The target is large ribosomal subunit protein bL9 from Candidatus Uhrbacteria bacterium: MKVVFLQTVKKVAQKGVVKEVADGYARNFLIPHGLAKPATAEALQELKAEAERRKREAEEDLARVERIADSLDGYELEITVKISPAGTFYGGLAVKRISEELKKRGFSIAPEQISFKTDGPIKEPGAYEAVINFDHGLEAEIKIMVEGKEETL

The starting design is a 93-residue helical minibinder: SERDVLVAKIMFERYLNDPGMPLKELRKVARNLRRAIRKVKKELERTQEKVESGEIPADPVAREHREKIYKELQKMLEIVEKEIAKVEAAEAQ

Co-folded model of the target and the binder:
Amino acid sequence: MKVVFLQTVKKVAQKGVVKEVADGYARNFLIPHGLAKPATAEALQELKAEAERRKREAEEDLARVERIADSLDGYELEITVKISPAGTFYGGLAVKRISEELKKRGFSIAPEQISFKTDGPIKEPGAYEAVINFDHGLEAEIKIMVEGKEETL
Amino acid sequence: SERDVLVAKIMFERYLNDPGMPLKELRKVARNLRRAIRKVKKELERTQEKVESGEIPADPVAREHREKIYKELQKMLEIVEKEIAKVEAAEAQ
Repeated sequence: MKVVFLQTVKKVAQKGVVKEVADGYARNFLIPHGLAKPATAEALQELKAEAERRKREAEEDLARVERIADSLDGYELEITVKISPAGTFYGGLAVKRISEELKKRGFSIAPEQISFKTDGPIKEPGAYEAVINFDHGLEAEIKIMVEGKEETL
Repeated sequence: SERDVLVAKIMFERYLNDPGMPLKELRKVARNLRRAIRKVKKELERTQEKVESGEIPADPVAREHREKIYKELQKMLEIVEKEIAKVEAAEAQ
């Protein structure tokens, strides 16, 4: 008989699977123990509704991440940093600082999401590129415009 | 996990329903598929290590289910990568 599994049964089926099983197995074990129920039209419709709900949630999650990535793609971030007498930054400009500057502009981006296209931290004024990584393999590229300002003596 | 597989399928369906999908969007679909494939592969490997160490018992039905998903995602990626290569070749001319 066809049954819908209400729980994962090891070596037999995952929760939510519709499977043909031996009648005695279903009647004497699966159904009495609440592990499965008969695959009635109502049971199959409930599975379909649950699958559609999970798909909708995945679509909403994807759309949310896409909107964030699209809003950042091509964004130009301007930063002013203090420079040493040698014309380099004290300690370099790391992804944590980029995260903080993006937060000031209304973008909640963790440092772990940010990768400079150059090796290591930014150490001098210039134009730089970074990639922001999102869930689902989505990305945004931003341009970072760094100005140096001398420290007030 | 299940959401990552669902998102990969959603993005592949967008490809199937968009005959003029731009190269940038095709590359997004491929990156997403590669990520989903890597996650499923890592889960298969981790589970197998636990079975071999005796931490959990073998479950051939659960493993077959995950392997089927892995193969489906690989097939989807192959299709999208062939389309990317075709479009890249056309744009280089």

The site centres on a target helix running through Arg54 to Glu66, rich in charged side chains but with nonpolar footholds at Ala58 and Leu62. The binder's first helix lies along it. The second helix reaches the target's Asp73 and the loop and strand around His136, while the following loop and third helix meet the target loop from Lys10 to Gln14. All structures and binding outcomes here come from computation, not measurement. Each variant is compared with the reference, the best design up to that point.

## Variant 1: positions 3, 7 and 14

With Arg3→His + Val7→Gln + Arg14→Val, computed binding goes down sharply. In the starting design, Arg3 and Arg14 form salt bridges with the target's Glu57 and Glu66, and Val7 rests against its Ala58, Leu62 and His136. The variant cannot be placed reliably, so its contacts are unknown. Removing both positive charges while making a greasy contact polar is plausibly too much, though the effects cannot be separated.

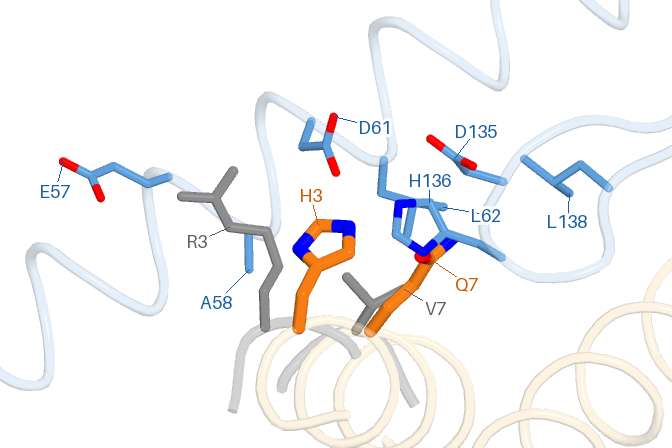
Val7→Gln and Arg3→His laid onto the earlier pose near target Glu57, Ala58, Leu62 and His136, with old side chains gray, new ones orange and target residues blue. In every panel, a dashed line is a polar contact in that particular model; the text follows the consensus of the predictions, so the two can differ.

## Variant 2: position 2

Glu2→Arg is inferior by the score. Glu2, at the start of the first helix, pairs with the target's Arg54. Arginine still touches that residue, but puts positive charge beside positive charge, probably turning an attraction into a repulsion.

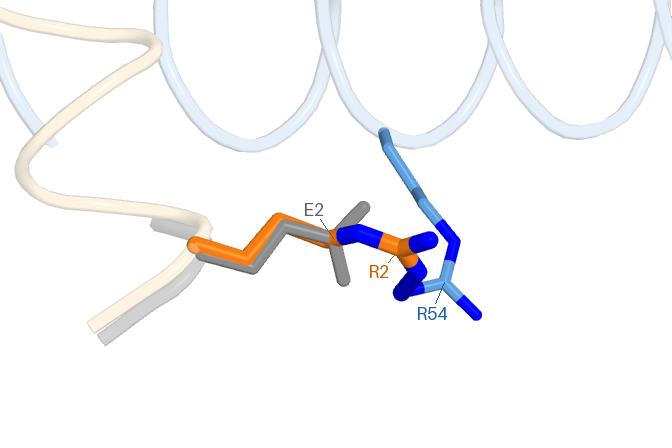
Glu2→Arg beside target Arg54.

## Variant 3: positions 11, 35 and 57

The modelled interface improves with Met11→Leu + Arg35→His + Pro57→Glu, and this becomes the reference. Leu11 keeps methionine's nonpolar contact with the target's Leu62. His35, in the second helix, gives up a salt bridge to the target's Asp135 and lies against His136 and Gly137. In the binder's loop, where proline only grazed the target's Lys10, the new glutamate pairs with Lys11.

Elsewhere, the binder's Asp4 gains a hydrogen bond to His136 and its Lys28 a salt bridge to Glu66, while its Val7, Arg31 and Asn32 lose some contact. No single replacement can be given the credit.

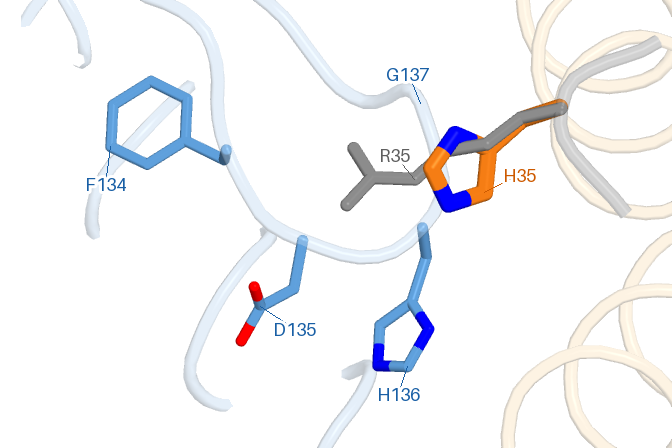
Arg35→His with target Asp135, His136 and Gly137.

## Variant 4: positions 4, 24 and 31

For Asp4→His + Lys24→Tyr + Arg31→Ile, computed binding goes down. The binder settles in a different pose. Position 4 moves from the target's His136 to Glu139, position 24 leaves its salt bridge with Asp73 for Ala58 and Leu62, and position 31 moves from Glu139 to Glu66. The lost polar contacts may have helped hold the original orientation, or the new hydrophobic groups may favor another.

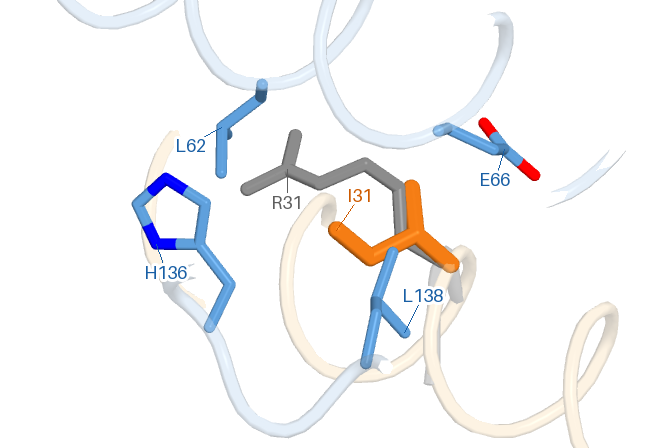
Arg31→Ile with the old binder laid onto the new pose, near target Leu62, Glu66, His136 and Leu138.

## Variant 5: position 28

The modelled interface deteriorates with Lys28→Pro. Lysine both pairs with the target's Glu66 and leans on Leu138, and proline keeps only the latter contact. It also lacks the backbone NH that a helix needs, so it may distort the second helix. Nearby contacts rearrange, and the binder's Asp4 loses its hydrogen bond to His136.

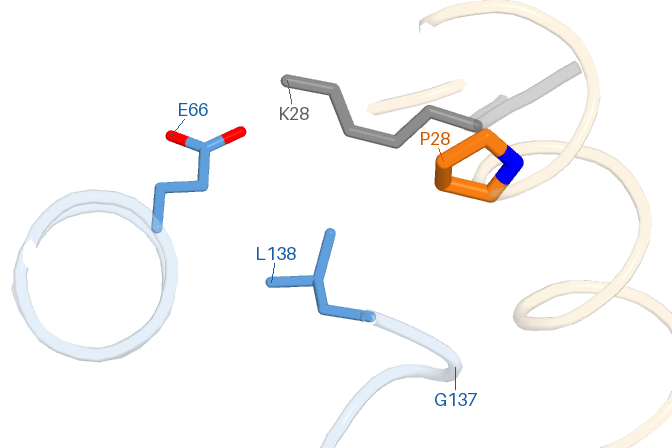
Lys28→Pro with target Glu66, Gly137 and Leu138.

## Variant 6: positions 3, 35 and 59

Arg3→Glu + His35→Arg + Asp59→Asn gives a design inferior by the score. In the reference, Arg3 pairs with the target's Asp61 and touches its Glu57 and Ala58. Glutamate makes no lasting contact, as might be expected of an acid facing acids. Arg35 only brushes His136 and Gly137, and Asn59 keeps the target's Lys10 but loses Lys11, including a backbone hydrogen bond. Any of these could contribute.

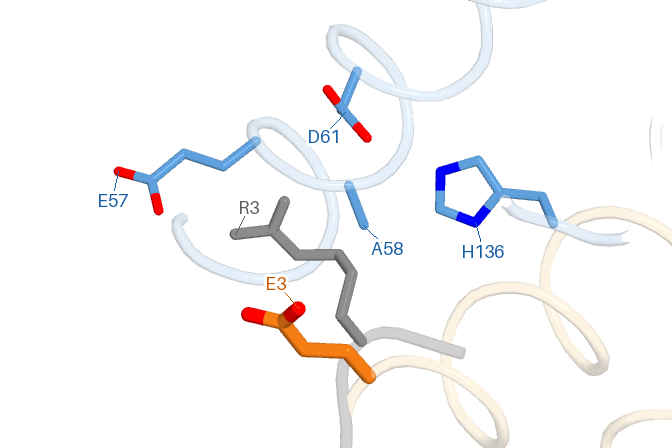
Arg3→Glu with target Glu57, Ala58, Asp61 and His136.

## Variant 7: position 14

Arg14→Phe makes computed binding fall steeply. The salt bridge from the first helix to the target's Glu66 disappears, and the ring finds no stable partner, even with Leu62 nearby. This lone replacement suggests that the charge pair matters greatly and that hydrophobic bulk cannot stand in for it.

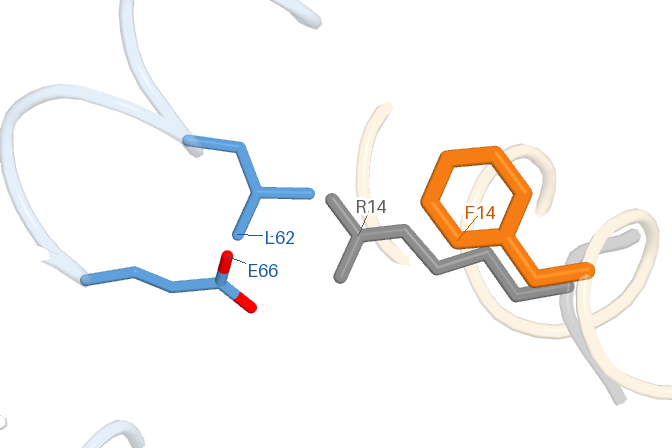
Arg14→Phe near target Leu62 and Glu66.

## Variant 8: position 3

Arg3→Met leaves the score essentially level, and the reference stays. Methionine retains contact with the target's Ala58 but loses Glu57 and the salt bridge to Asp61. That bridge therefore seems dispensable, at least when a long neutral side chain takes its place.

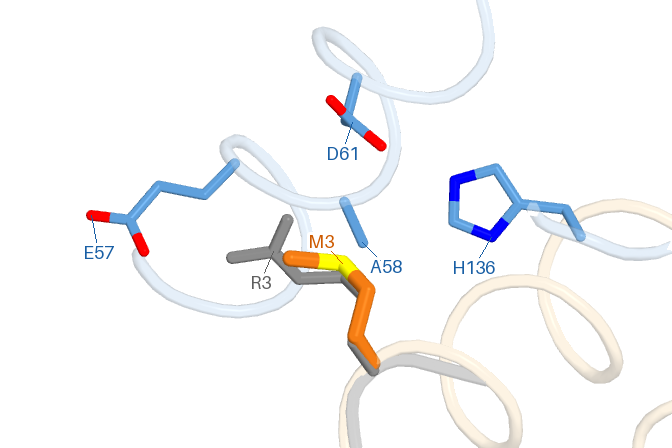
Arg3→Met with target Glu57, Ala58, Asp61 and His136.

## Variant 9: position 39

With Lys39→Leu, computed binding hardly moves, and lysine is kept. Neither side chain at this point on the second helix holds a contact with the target, so there is little to gain or lose.

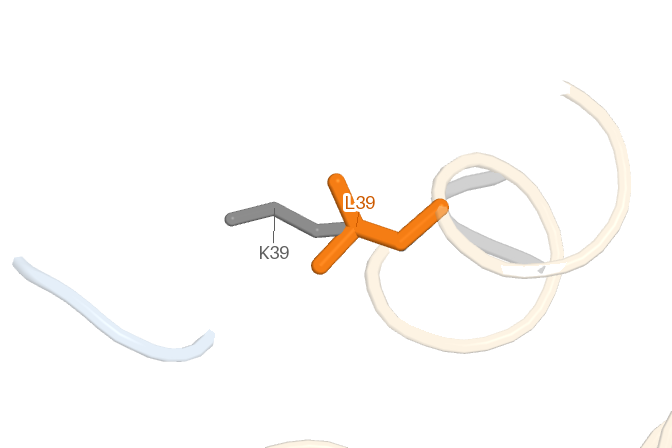
Lys39→Leu, with no target residue close enough to draw.

## Variant 10: position 32

Asn32→Ser is superior by the score and becomes the reference. Both side chains, on the second helix, hydrogen-bond to the backbone of the target's His136. The binder's Arg3 now also touches His136, although its Glu25 comes close to the like-charged Glu66. The smaller serine may permit a snugger fit, but the contacts alone do not settle the reason.

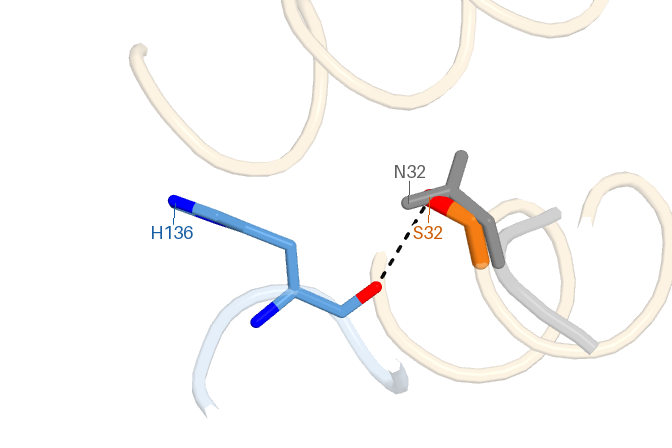
Asn32→Ser beside target His136.

## Variant 11: position 10

The modelled interface is about as good with Ile10→Val, which is not carried forward. Isoleucine spans the target's Lys55, Ala58 and Glu59, whereas the shorter valine reaches only Glu59. Contact with Ala58 also passes from the binder's Leu6 to its Val7, so the first helix appears able to absorb a modest trim.

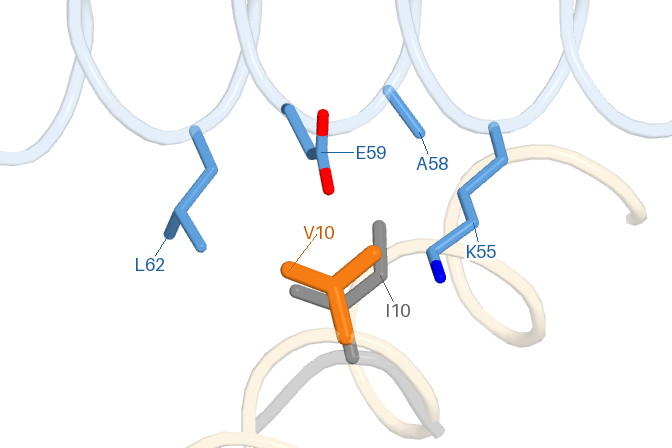
Ile10→Val with target Lys55, Ala58, Glu59 and Leu62.

## Variant 12: position 6

Leu6→Ile makes no real difference to computed binding, and leucine stays. Isoleucine loses touch with the target's Arg54 but still covers Ala58, which may be the more useful contact for a nonpolar group.

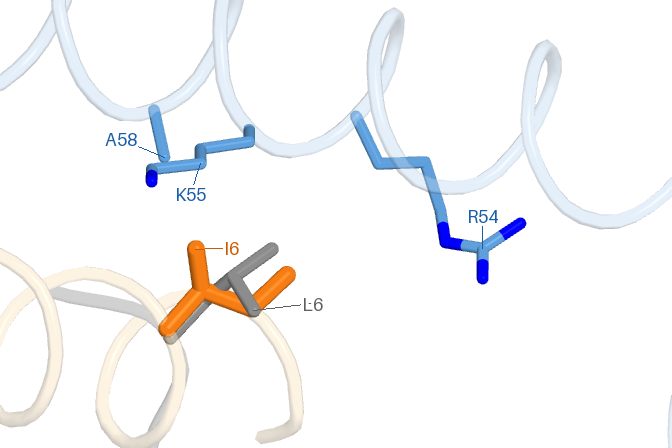
Leu6→Ile with target Arg54, Lys55 and Ala58.

## Variant 13: positions 6, 10 and 11

With Leu6→Glu + Ile10→Lys + Leu11→Val, the modelled interface deteriorates severely. The original residues form a hydrophobic stripe over the target's Ala58, Leu62 and neighbouring side chains. No dependable pose emerges for the variant. Charges are costly to bury, and adding them to this stripe is a likely cause, though the shorter Val11 may share the blame.

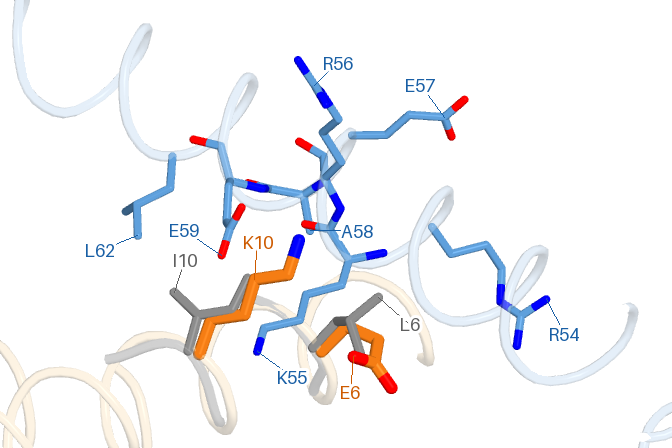
Ile10→Lys and Leu6→Glu laid onto the earlier pose, near target Arg54, Lys55, Ala58, Glu59 and Leu62.

## Variant 14: positions 3, 11 and 59

Arg3→Lys + Leu11→Gly + Asp59→Glu is far inferior by the score. Lys3 stays near the target's Asp61 without a salt bridge. Gly11 has no side chain to offer Leu62 and favors a helix poorly. The longer Glu59 only skims the target's Lys10 and Lys11, losing the backbone hydrogen bond, and the binder's Lys28 lets go of Glu66 and Leu138. Since methionine was tolerated at position 3, suspicion falls more on the other replacements.

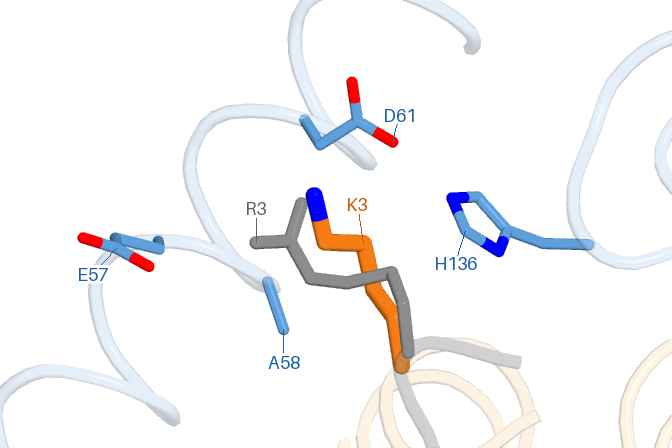
Arg3→Lys with target Glu57, Ala58, Asp61 and His136.

## Variant 15: position 32

Computed binding goes down by a wide margin with Ser32→His. Histidine keeps the hydrogen bond to the target's His136 backbone and adds packing against His136 and Leu138, but the binder's Lys28 loses both Glu66 and Leu138. The ring probably crowds this part of the interface. That would fit the order seen here, with serine ahead of asparagine and well ahead of histidine.

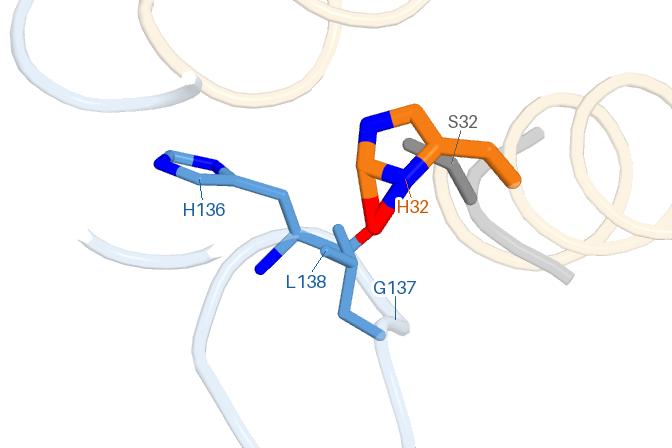
Ser32→His with target His136, Gly137 and Leu138.

## Variant 16: position 24

Lys24→Leu leaves the modelled interface about equal, so lysine is retained. The salt bridge to the target's Asp73 is lost and leucine contacts nothing in its place. The pair probably contributes little, as is common where charges are exposed to water.

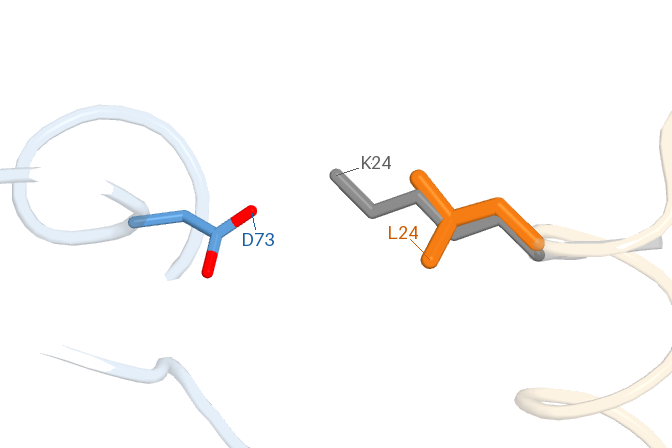
Lys24→Leu near target Asp73.

## The final design and what the target asks for

The best design is variant 10, which carries Met11→Leu + Arg35→His + Pro57→Glu + Asn32→Ser. It is far superior to the start by the score, and its interface is predicted with confidence.

Its sequence is: SERDVLVAKILFERYLNDPGMPLKELRKVARSLRHAIRKVKKELERTQEKVESGEIEADPVAREHREKIYKELQKMLEIVEKEIAKVEAAEAQ

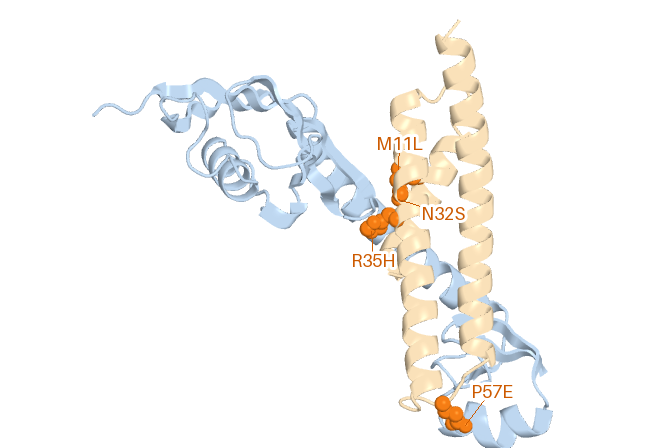
The final complex, with the target pale blue, the binder pale orange and side chains that differ from the start as orange spheres.

The predictions favor a hydrophobic stripe at binder positions 6, 7, 10 and 11, lying over the target's Ala58 and Leu62, with complementary charges around it. The best-supported charges are Arg14 and Lys28 facing the target's Glu66, and Glu2 facing its Arg54. Against the backbone of the target's His136, position 32 does best with a small hydrogen-bonding side chain. His35 beside His136, and the binder's Glu57 and Asp59 against the target's lysine-bearing loop, belong to the favored design, though none was tested alone.

The models tolerate conservative replacements at positions 6 and 10 and the loss of charge at 3, 24 or 39. They disfavor a positive charge at 2, an aromatic ring in place of Arg14, proline at 28 and bulk at 32. On the weaker evidence of combined replacements, they also argue against putting polar or charged groups into the hydrophobic stripe, or removing the side chain that covers Leu62.